The binder covered a mostly helical surface of an ECF-subfamily RNA polymerase sigma-70 factor from Nocardioides, including a short loop between helices. The structures were modelled, so every effect on binding below is a prediction rather than a measurement.

Target sequence: MSPAVDESHVALVEALRQLPEAQRRALVLHHIADLSVHAVAAEVGVPEGTIKARLSRGRTALAVLLADPDDRPRGGLQEGASHA

Starting antibody Fv: VH: QVQLQQSDAELVKPGASVKISCKASGYTFTDDDMHWAKQKPEQGLEWIGYISPDLGNTKYNEKFKGKATLTADKSSSTAYMQLNSLTSEDSAVYFCKREDNRHWGQGTTLTVSS VL: DIQMTQSPASLSVSVGETVTITCRASENIRNFLAWYQQKQGKSPQLLVYATNKLNDGVPSRFSGSGSGTQYSLKINSLQSEDFGSYYCQHDLTKALTFGGGTRLEIK

Predicted complex (target, then binder):
């Protein structure tokens, strides 16, 4: 495994650790475990709309955390690298 | 009302590429994954893959890796599927569908003919 | 990926009869199973979701049941507008798969 791949995994794990637990759990179940929103909502025990909100906020927070502050373009987090 | 409007039917030659569009309206495009499916004449439905428009990440059925490329344009609320290196086996109707299972595009017929 | 096996592939029946179509999943899909109706030349239309919940506007003569790996769609007292193709689909994971379909024809 290359050093660059190892650093990306560490950065992802560290970024996930910084999220509120509800957002982290939704992201892990939906984007890593590949469960549908329907299945995540059932697993967590909340409405689907709540899961969608957690995913949206979690993805936004994760994008900010994974951007390298020293290498970020001035608009990157807000315009280029982050999603709206 | 939620609507998924797909681009018009395509007639193309073998070896070409085509890009099919799916314009979404009536909901927040970035909230839901967009899926694509293939249906050959008189045959069943086959899942191609999805795109999450917010992040742009994708997942493909292994059968379609290298054949299909999924993209999305958030500013126009439009999902796209590009199909490469077309052969007669690619002749089918292609659907986009919202992850909620309730909303499907009308289908785009692709005919690959020499 | 989870495989869906649907039967029968085709069925010839008369108006007024009762039909059962089945789907078997290769692993437990925890009731995340949908049924679609497709008329020739049209896109699929959702009939049932979460195994047994009818989509809005679907007549009560349609019902779904099942659990684990075994699921069924039942159509009581068939009407002329019920002829067409039917598909199951799991949505436990985002790697969706469809059953092979059932063509329902007039006898």

H: and L: mark the binder's heavy and light chains, and unprefixed residues belong to the target. Numbering is sequential along each chain. Each round was compared with the working design, the best so far.

## Round 1: H:32 and H:50

Swapping H:aspartate 32 to serine and H:tyrosine 50 to arginine left predicted binding much weaker. H:Asp32 had formed a salt bridge with Lys52, which the short, neutral serine only grazed. H:Tyr50 had hydrogen-bonded to Asp34, but arginine found no steady partner despite its complementary charge. Either loss could have mattered.

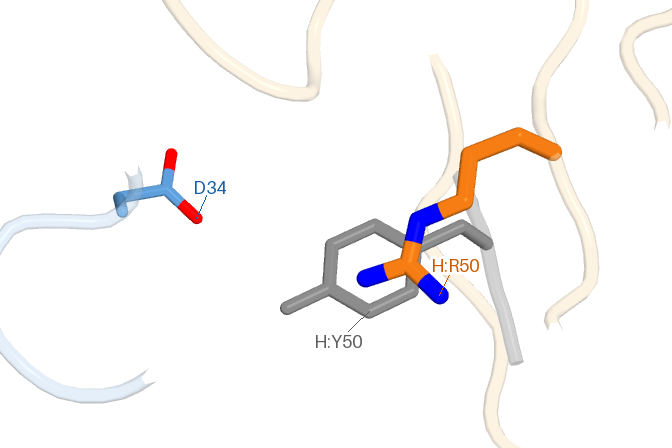
H:tyrosine 50 to arginine beside Asp34, with the old side chain gray, the new one orange and the target blue. In every panel, a dashed line is a polar contact in that particular model; the text goes by what most predictions agree on, which may be fewer bonds.

## Round 2: H:56 and L:91

With H:glycine 56 to asparagine and L:aspartate 91 to tyrosine, predicted binding was sharply reduced. Neither residue at H:56 held a contact. L:Asp91, in CDR-L3, had hydrogen-bonded to His38 and, through backbone, to Ser36. The tyrosine lay against Gly45, Val46 and Pro47 in a different pose, suggesting that the original site could not accommodate its ring.

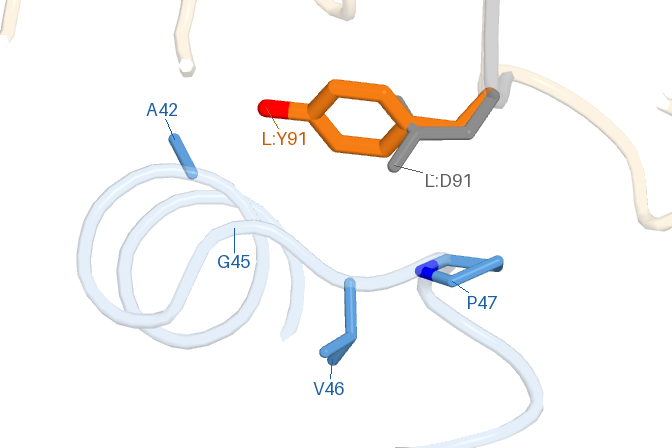
L:aspartate 91 to tyrosine near Ala42, Gly45, Val46 and Pro47, with the old binder overlaid on the new pose.

## Round 3: H:54, H:56 and L:91

The predicted effect of H:aspartate 54 to glutamine, H:glycine 56 to aspartate and L:aspartate 91 to lysine was strongly negative. The swaps removed the acid paired with Arg59 and reversed the charge beside His38. No reliable binding arrangement emerged, so the new contacts could not be read.

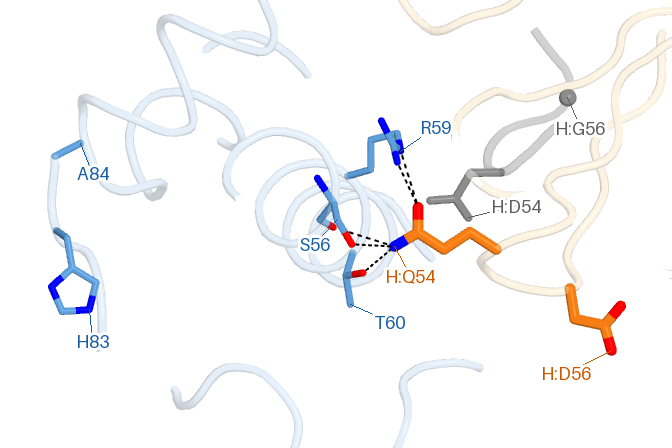
H:aspartate 54 to glutamine and H:glycine 56 to aspartate, with Ser56, Arg59 and Thr60.

## Round 4: H:99 and L:32

Changing H:glutamate 99 to tyrosine and L:phenylalanine 32 to leucine greatly weakened predicted binding. H:Glu99 had only brushed the target, whereas L:Phe32 in CDR-L1 had covered His38, Ala39 and Ala42. Losing that flat ring may have hurt, but the new pose was too uncertain to tell.

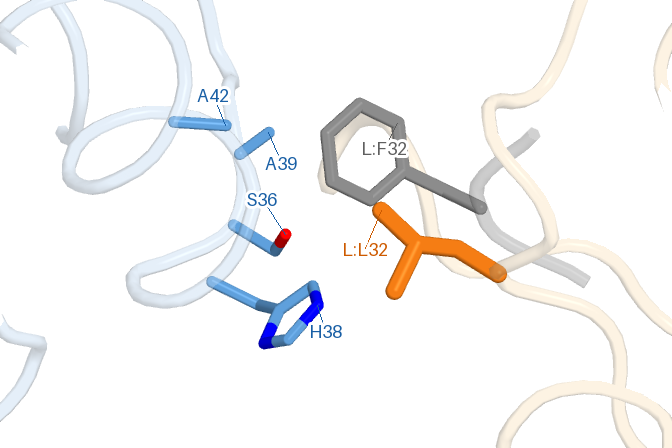
L:phenylalanine 32 to leucine, with Ser36, His38, Ala39 and Ala42.

## Round 5: H:54 and H:101

After H:aspartate 54 to methionine and H:asparagine 101 to aspartate, predicted binding was improved. In CDR-H2, methionine gave up the Arg59 salt bridge but rested against both Arg59 and Thr60, perhaps because a flexible nonpolar chain suits arginine's hydrocarbon stem. H:101 went from grazing His38 to no steady contact. Elsewhere, H:Asp31 gained a hydrogen bond to Ser56 and L:Asp91 lost its bond to His38. Both swaps entered the working design.

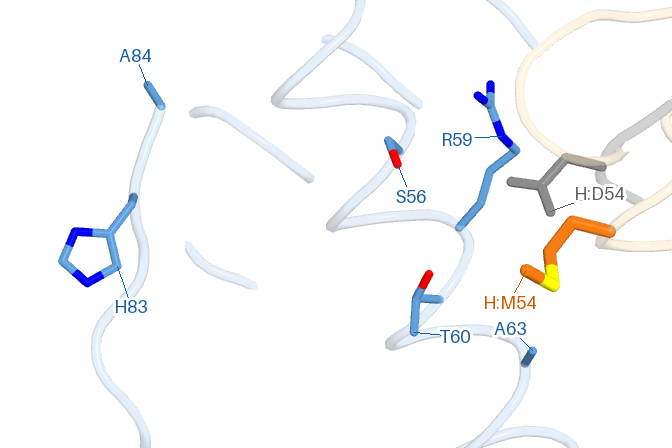
H:aspartate 54 to methionine, with Ser56, Arg59, Thr60 and Ala63.

## Round 6: H:57 and L:95

Swapping H:asparagine 57 to phenylalanine and L:alanine 95 to proline made predicted binding stronger. The phenyl ring settled against His31, which asparagine had hardly reached, while proline lost alanine's faint contact with Asp34. H:Tyr50 moved its hydrogen bond from Asp34 to His31 and packed there too, and H:Ser52 bonded to Arg59. Aromatic packing around His31 plausibly helped, though proline may also have stiffened CDR-L3. Both swaps were kept.

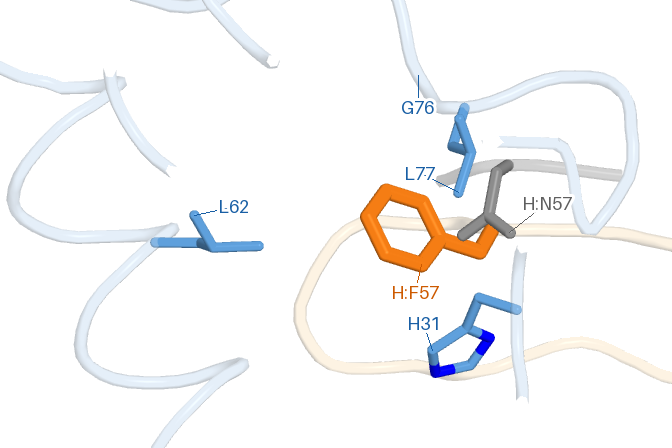
H:asparagine 57 to phenylalanine, with His31 and Leu62.

## Round 7: H:100 and L:32

For H:aspartate 100 to glutamate with L:phenylalanine 32 to valine, the predicted effect was large and negative. The longer acid reached Lys52 for a salt bridge, and other CDR-H3 residues gained hydrogen bonds. Valine, however, only skimmed His38 and left both alanines uncovered, while H:Tyr50 stopped packing against His31. The polar gains apparently could not replace that packing.

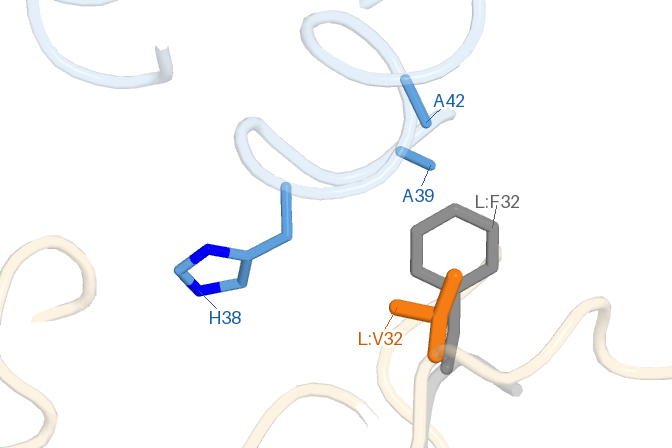
L:phenylalanine 32 to valine, with His38, Ala39 and Ala42.

## Round 8: H:55 and H:57

With H:leucine 55 to methionine and H:phenylalanine 57 to tryptophan, predicted binding was essentially unchanged. Methionine kept leucine's contacts with Leu62 and Ala63 and added Arg59. Tryptophan kept His31 and added Leu62, but H:Tyr50 lost its His31 packing, so gains and losses may have cancelled. Neither swap was retained.

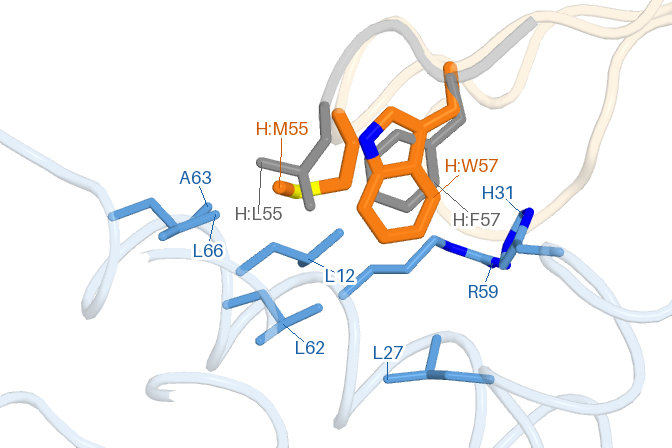
H:leucine 55 to methionine and H:phenylalanine 57 to tryptophan, with His31, Arg59, Leu62 and Ala63.

## Round 9: H:55 and L:93

Predicted binding was far weaker after H:leucine 55 to threonine and L:threonine 93 to serine. The shorter, more polar H:Thr55 touched Arg59 instead of Leu62 and Ala63, and H:Ser52 lost its Arg59 hydrogen bond. L:Ser93 sat closer against Leu35 than threonine had, which made the uncovered hydrophobic patch the likelier cause.

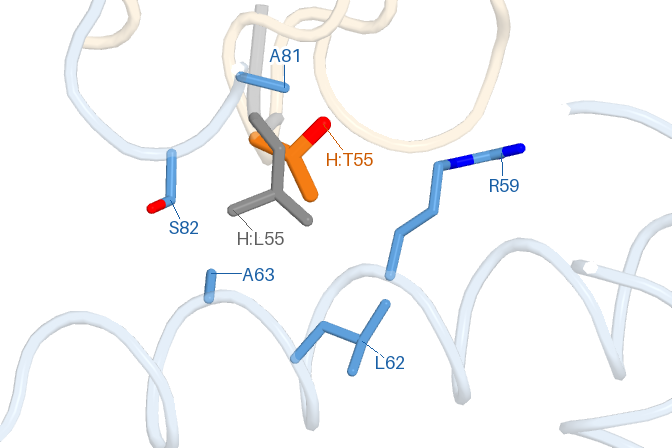
H:leucine 55 to threonine, with Arg59, Leu62 and Ala63.

## Round 10: H:54, H:57 and L:91

Two reversions, H:methionine 54 to aspartate and H:phenylalanine 57 to asparagine, came with L:aspartate 91 to asparagine, and predicted binding was greatly reduced. Salt bridges returned at Arg59, Lys52 and Glu43, but the swapped heavy-chain residues no longer packed against Thr60, Ala63 and His31. L:Asn91 lacked the His38 hydrogen bond, which the working design had regained. Again, charge pairs seemed a poor substitute for packing.

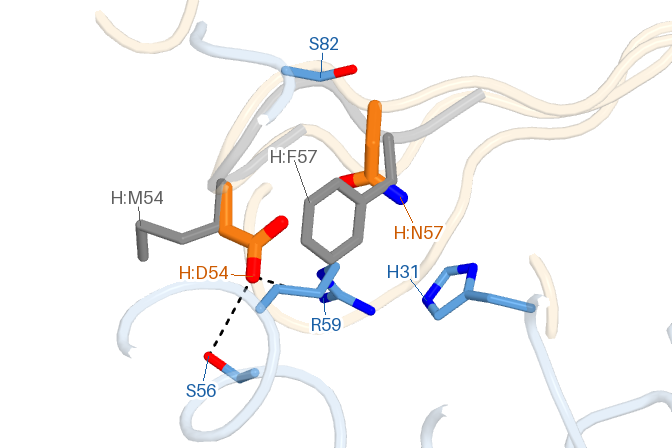
H:methionine 54 to aspartate and H:phenylalanine 57 to asparagine near His31, Ser56 and Arg59, with the old binder overlaid on the new pose.

## Round 11: L:30, L:32 and L:92

Together, L:arginine 30 to histidine, L:phenylalanine 32 to arginine and L:leucine 92 to glutamate had a strongly negative predicted effect. L:30 had no steady contact before or after. L:Arg32 kept only Ala39 of the ring's three partners, and L:Glu92 lost leucine's backbone hydrogen bond with Ser36. Charged side chains probably fitted this snug region poorly.

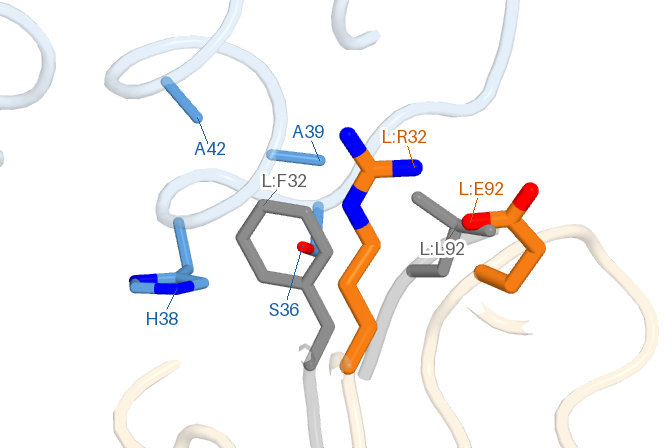
L:phenylalanine 32 to arginine and L:leucine 92 to glutamate, with Ser36, His38, Ala39 and Ala42.

## Round 12: H:31 and H:52

Swapping H:aspartate 31 to asparagine and H:serine 52 to arginine left predicted binding much weaker. H:Asp31 had hydrogen-bonded to Ser56 and Arg59, and H:Ser52 to Arg59. A bulky positive residue facing Arg59 could have caused crowding and repulsion, although the model settled on no trustworthy pose.

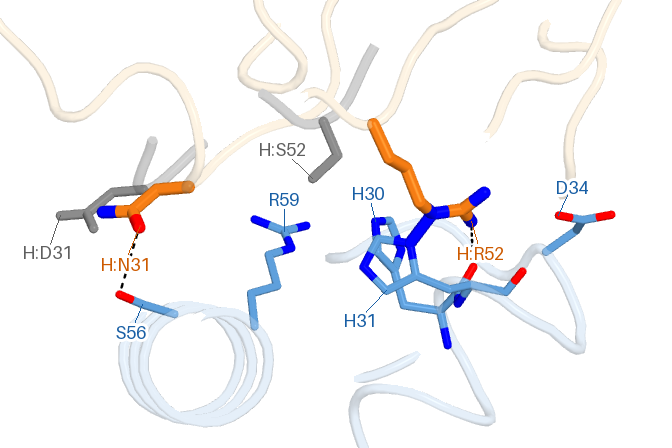
H:serine 52 to arginine and H:aspartate 31 to asparagine, with His30, His31, Asp34, Ser56 and Arg59.

## Round 13: H:55 and H:100

With H:leucine 55 to phenylalanine and H:aspartate 100 to lysine, predicted binding was heavily reduced. The ring kept Leu62 and traded Ala63 for His31 and Arg59. Lysine, like aspartate, only brushed Lys52. Like-charge repulsion or an awkward ring fit was possible, but the contacts did not explain so large a drop.

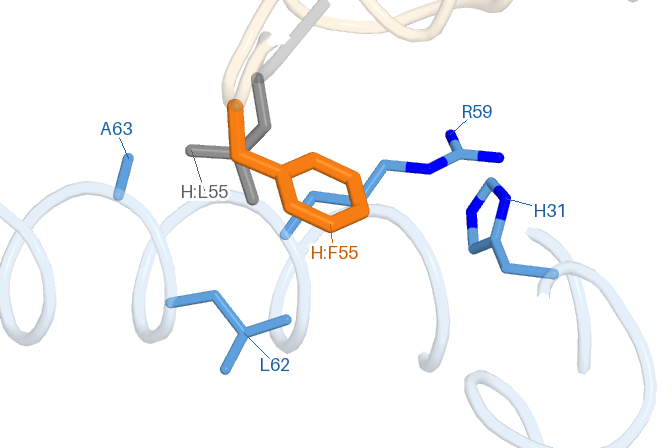
H:leucine 55 to phenylalanine, with His31, Arg59, Leu62 and Ala63.

## Round 14: H:52 and L:91

The predicted effect of H:serine 52 to asparagine and L:aspartate 91 to serine was negative. Asparagine preserved the Arg59 hydrogen bond and added packing, though H:Met54 slipped off Ala63. L:Ser91 kept the backbone bond to Ser36 but neither bonded to nor packed against His38, probably being too short.

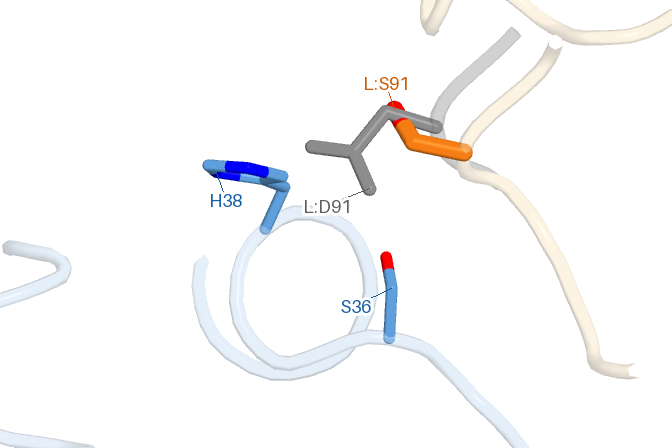
L:aspartate 91 to serine, with Ser36 and His38.

## Round 15: H:33, H:55 and L:93

Combining H:aspartate 33 to asparagine, H:leucine 55 to threonine and L:threonine 93 to serine made predicted binding far weaker. This repeated round 9 while also neutralizing an acid that had hydrogen-bonded to His30. This time the binder could not be placed with confidence, hinting that the acid helped to position it.

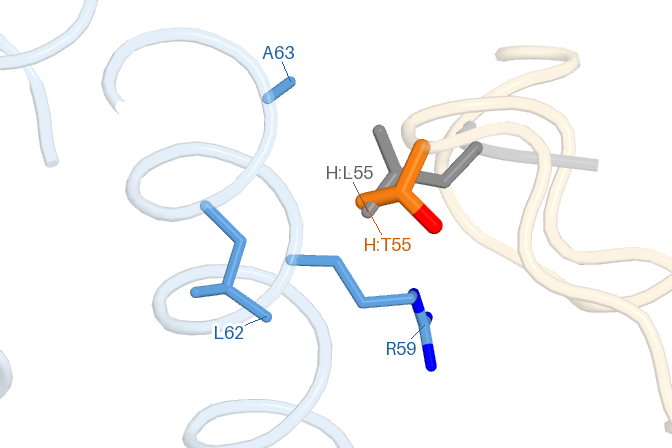
H:leucine 55 to threonine, with Arg59, Leu62 and Ala63.

## Round 16: H:52, H:100 and L:94

With H:serine 52 to alanine, H:aspartate 100 to glycine and L:lysine 94 to histidine, predicted binding was improved. Alanine packed against Arg59 in place of serine's hydrogen bond, and H:100 went from grazing Lys52 to grazing Glu48. Histidine kept lysine's Asp34 contacts and added a hydrogen bond to that residue's backbone. Elsewhere, H:Asp32 regained its Lys52 salt bridge and H:Phe57 reached Leu62, although H:Arg98 came near the like-charged Lys52. All three swaps were kept, with no way to separate their contributions.

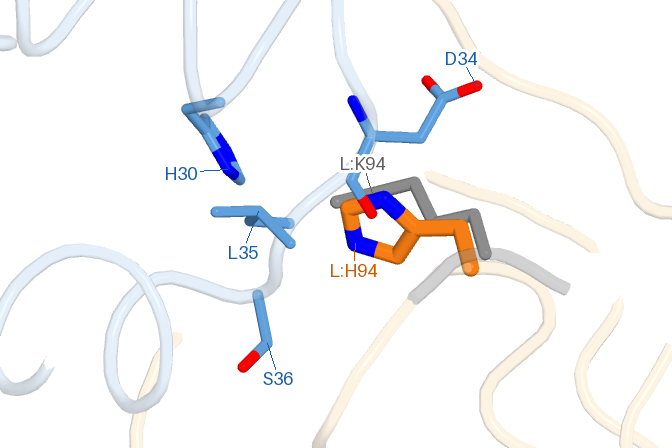
L:lysine 94 to histidine, with His30, Asp34, Leu35 and Ser36.

## What the predictions favor

The best design combined the swaps from rounds 5, 6 and 16. Its predicted binding was much stronger than the starting design's, with a confidently modelled interface.

Final sequence: VH: QVQLQQSDAELVKPGASVKISCKASGYTFTDDDMHWAKQKPEQGLEWIGYIAPMLGFTKYNEKFKGKATLTADKSSSTAYMQLNSLTSEDSAVYFCKREGDRHWGQGTTLTVSS VL: DIQMTQSPASLSVSVGETVTITCRASENIRNFLAWYQQKQGKSPQLLVYATNKLNDGVPSRFSGSGSGTQYSLKINSLQSEDFGSYYCQHDLTHPLTFGGGTRLEIK

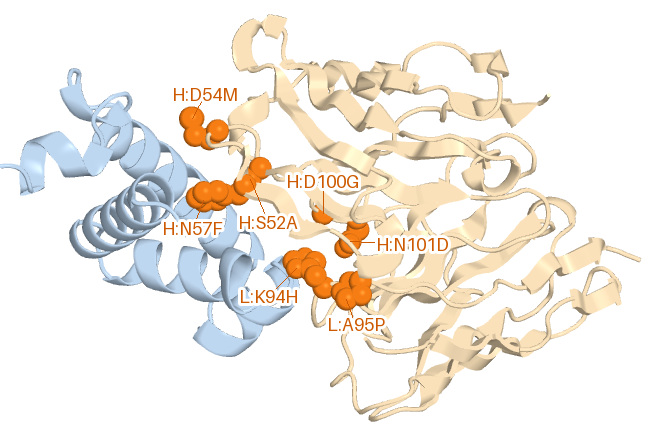
The final complex, with the target pale blue, the binder pale orange and side chains that differ from the start as orange spheres.

Because swaps always came in groups, the preferences at single positions are inferences. In CDR-H2, the predictions favored nonpolar cover for His31 and the Arg59 to Ala63 stretch: alanine at H:52, methionine at H:54, leucine or methionine at H:55, and aromatics at H:50 and H:57. Around that patch, the favored design placed H:Asp31 at Ser56, H:Asp32 at Lys52, H:Asp33 at His30 and Arg59, and H:Lys59 at Asp34.

On the light chain, the predictions favored phenylalanine at L:32 over His38, Ala39 and Ala42, and aspartate at L:91 beside His38. Every variant that replaced either fared worse. L:Leu92 and L:His94 held the Asp34 to Ser36 loop through backbone hydrogen bonds.

The predictions argued against shrinking or charging L:32, putting threonine at H:55, crowding Arg59 with another arginine, and giving up close packing in exchange for salt bridges.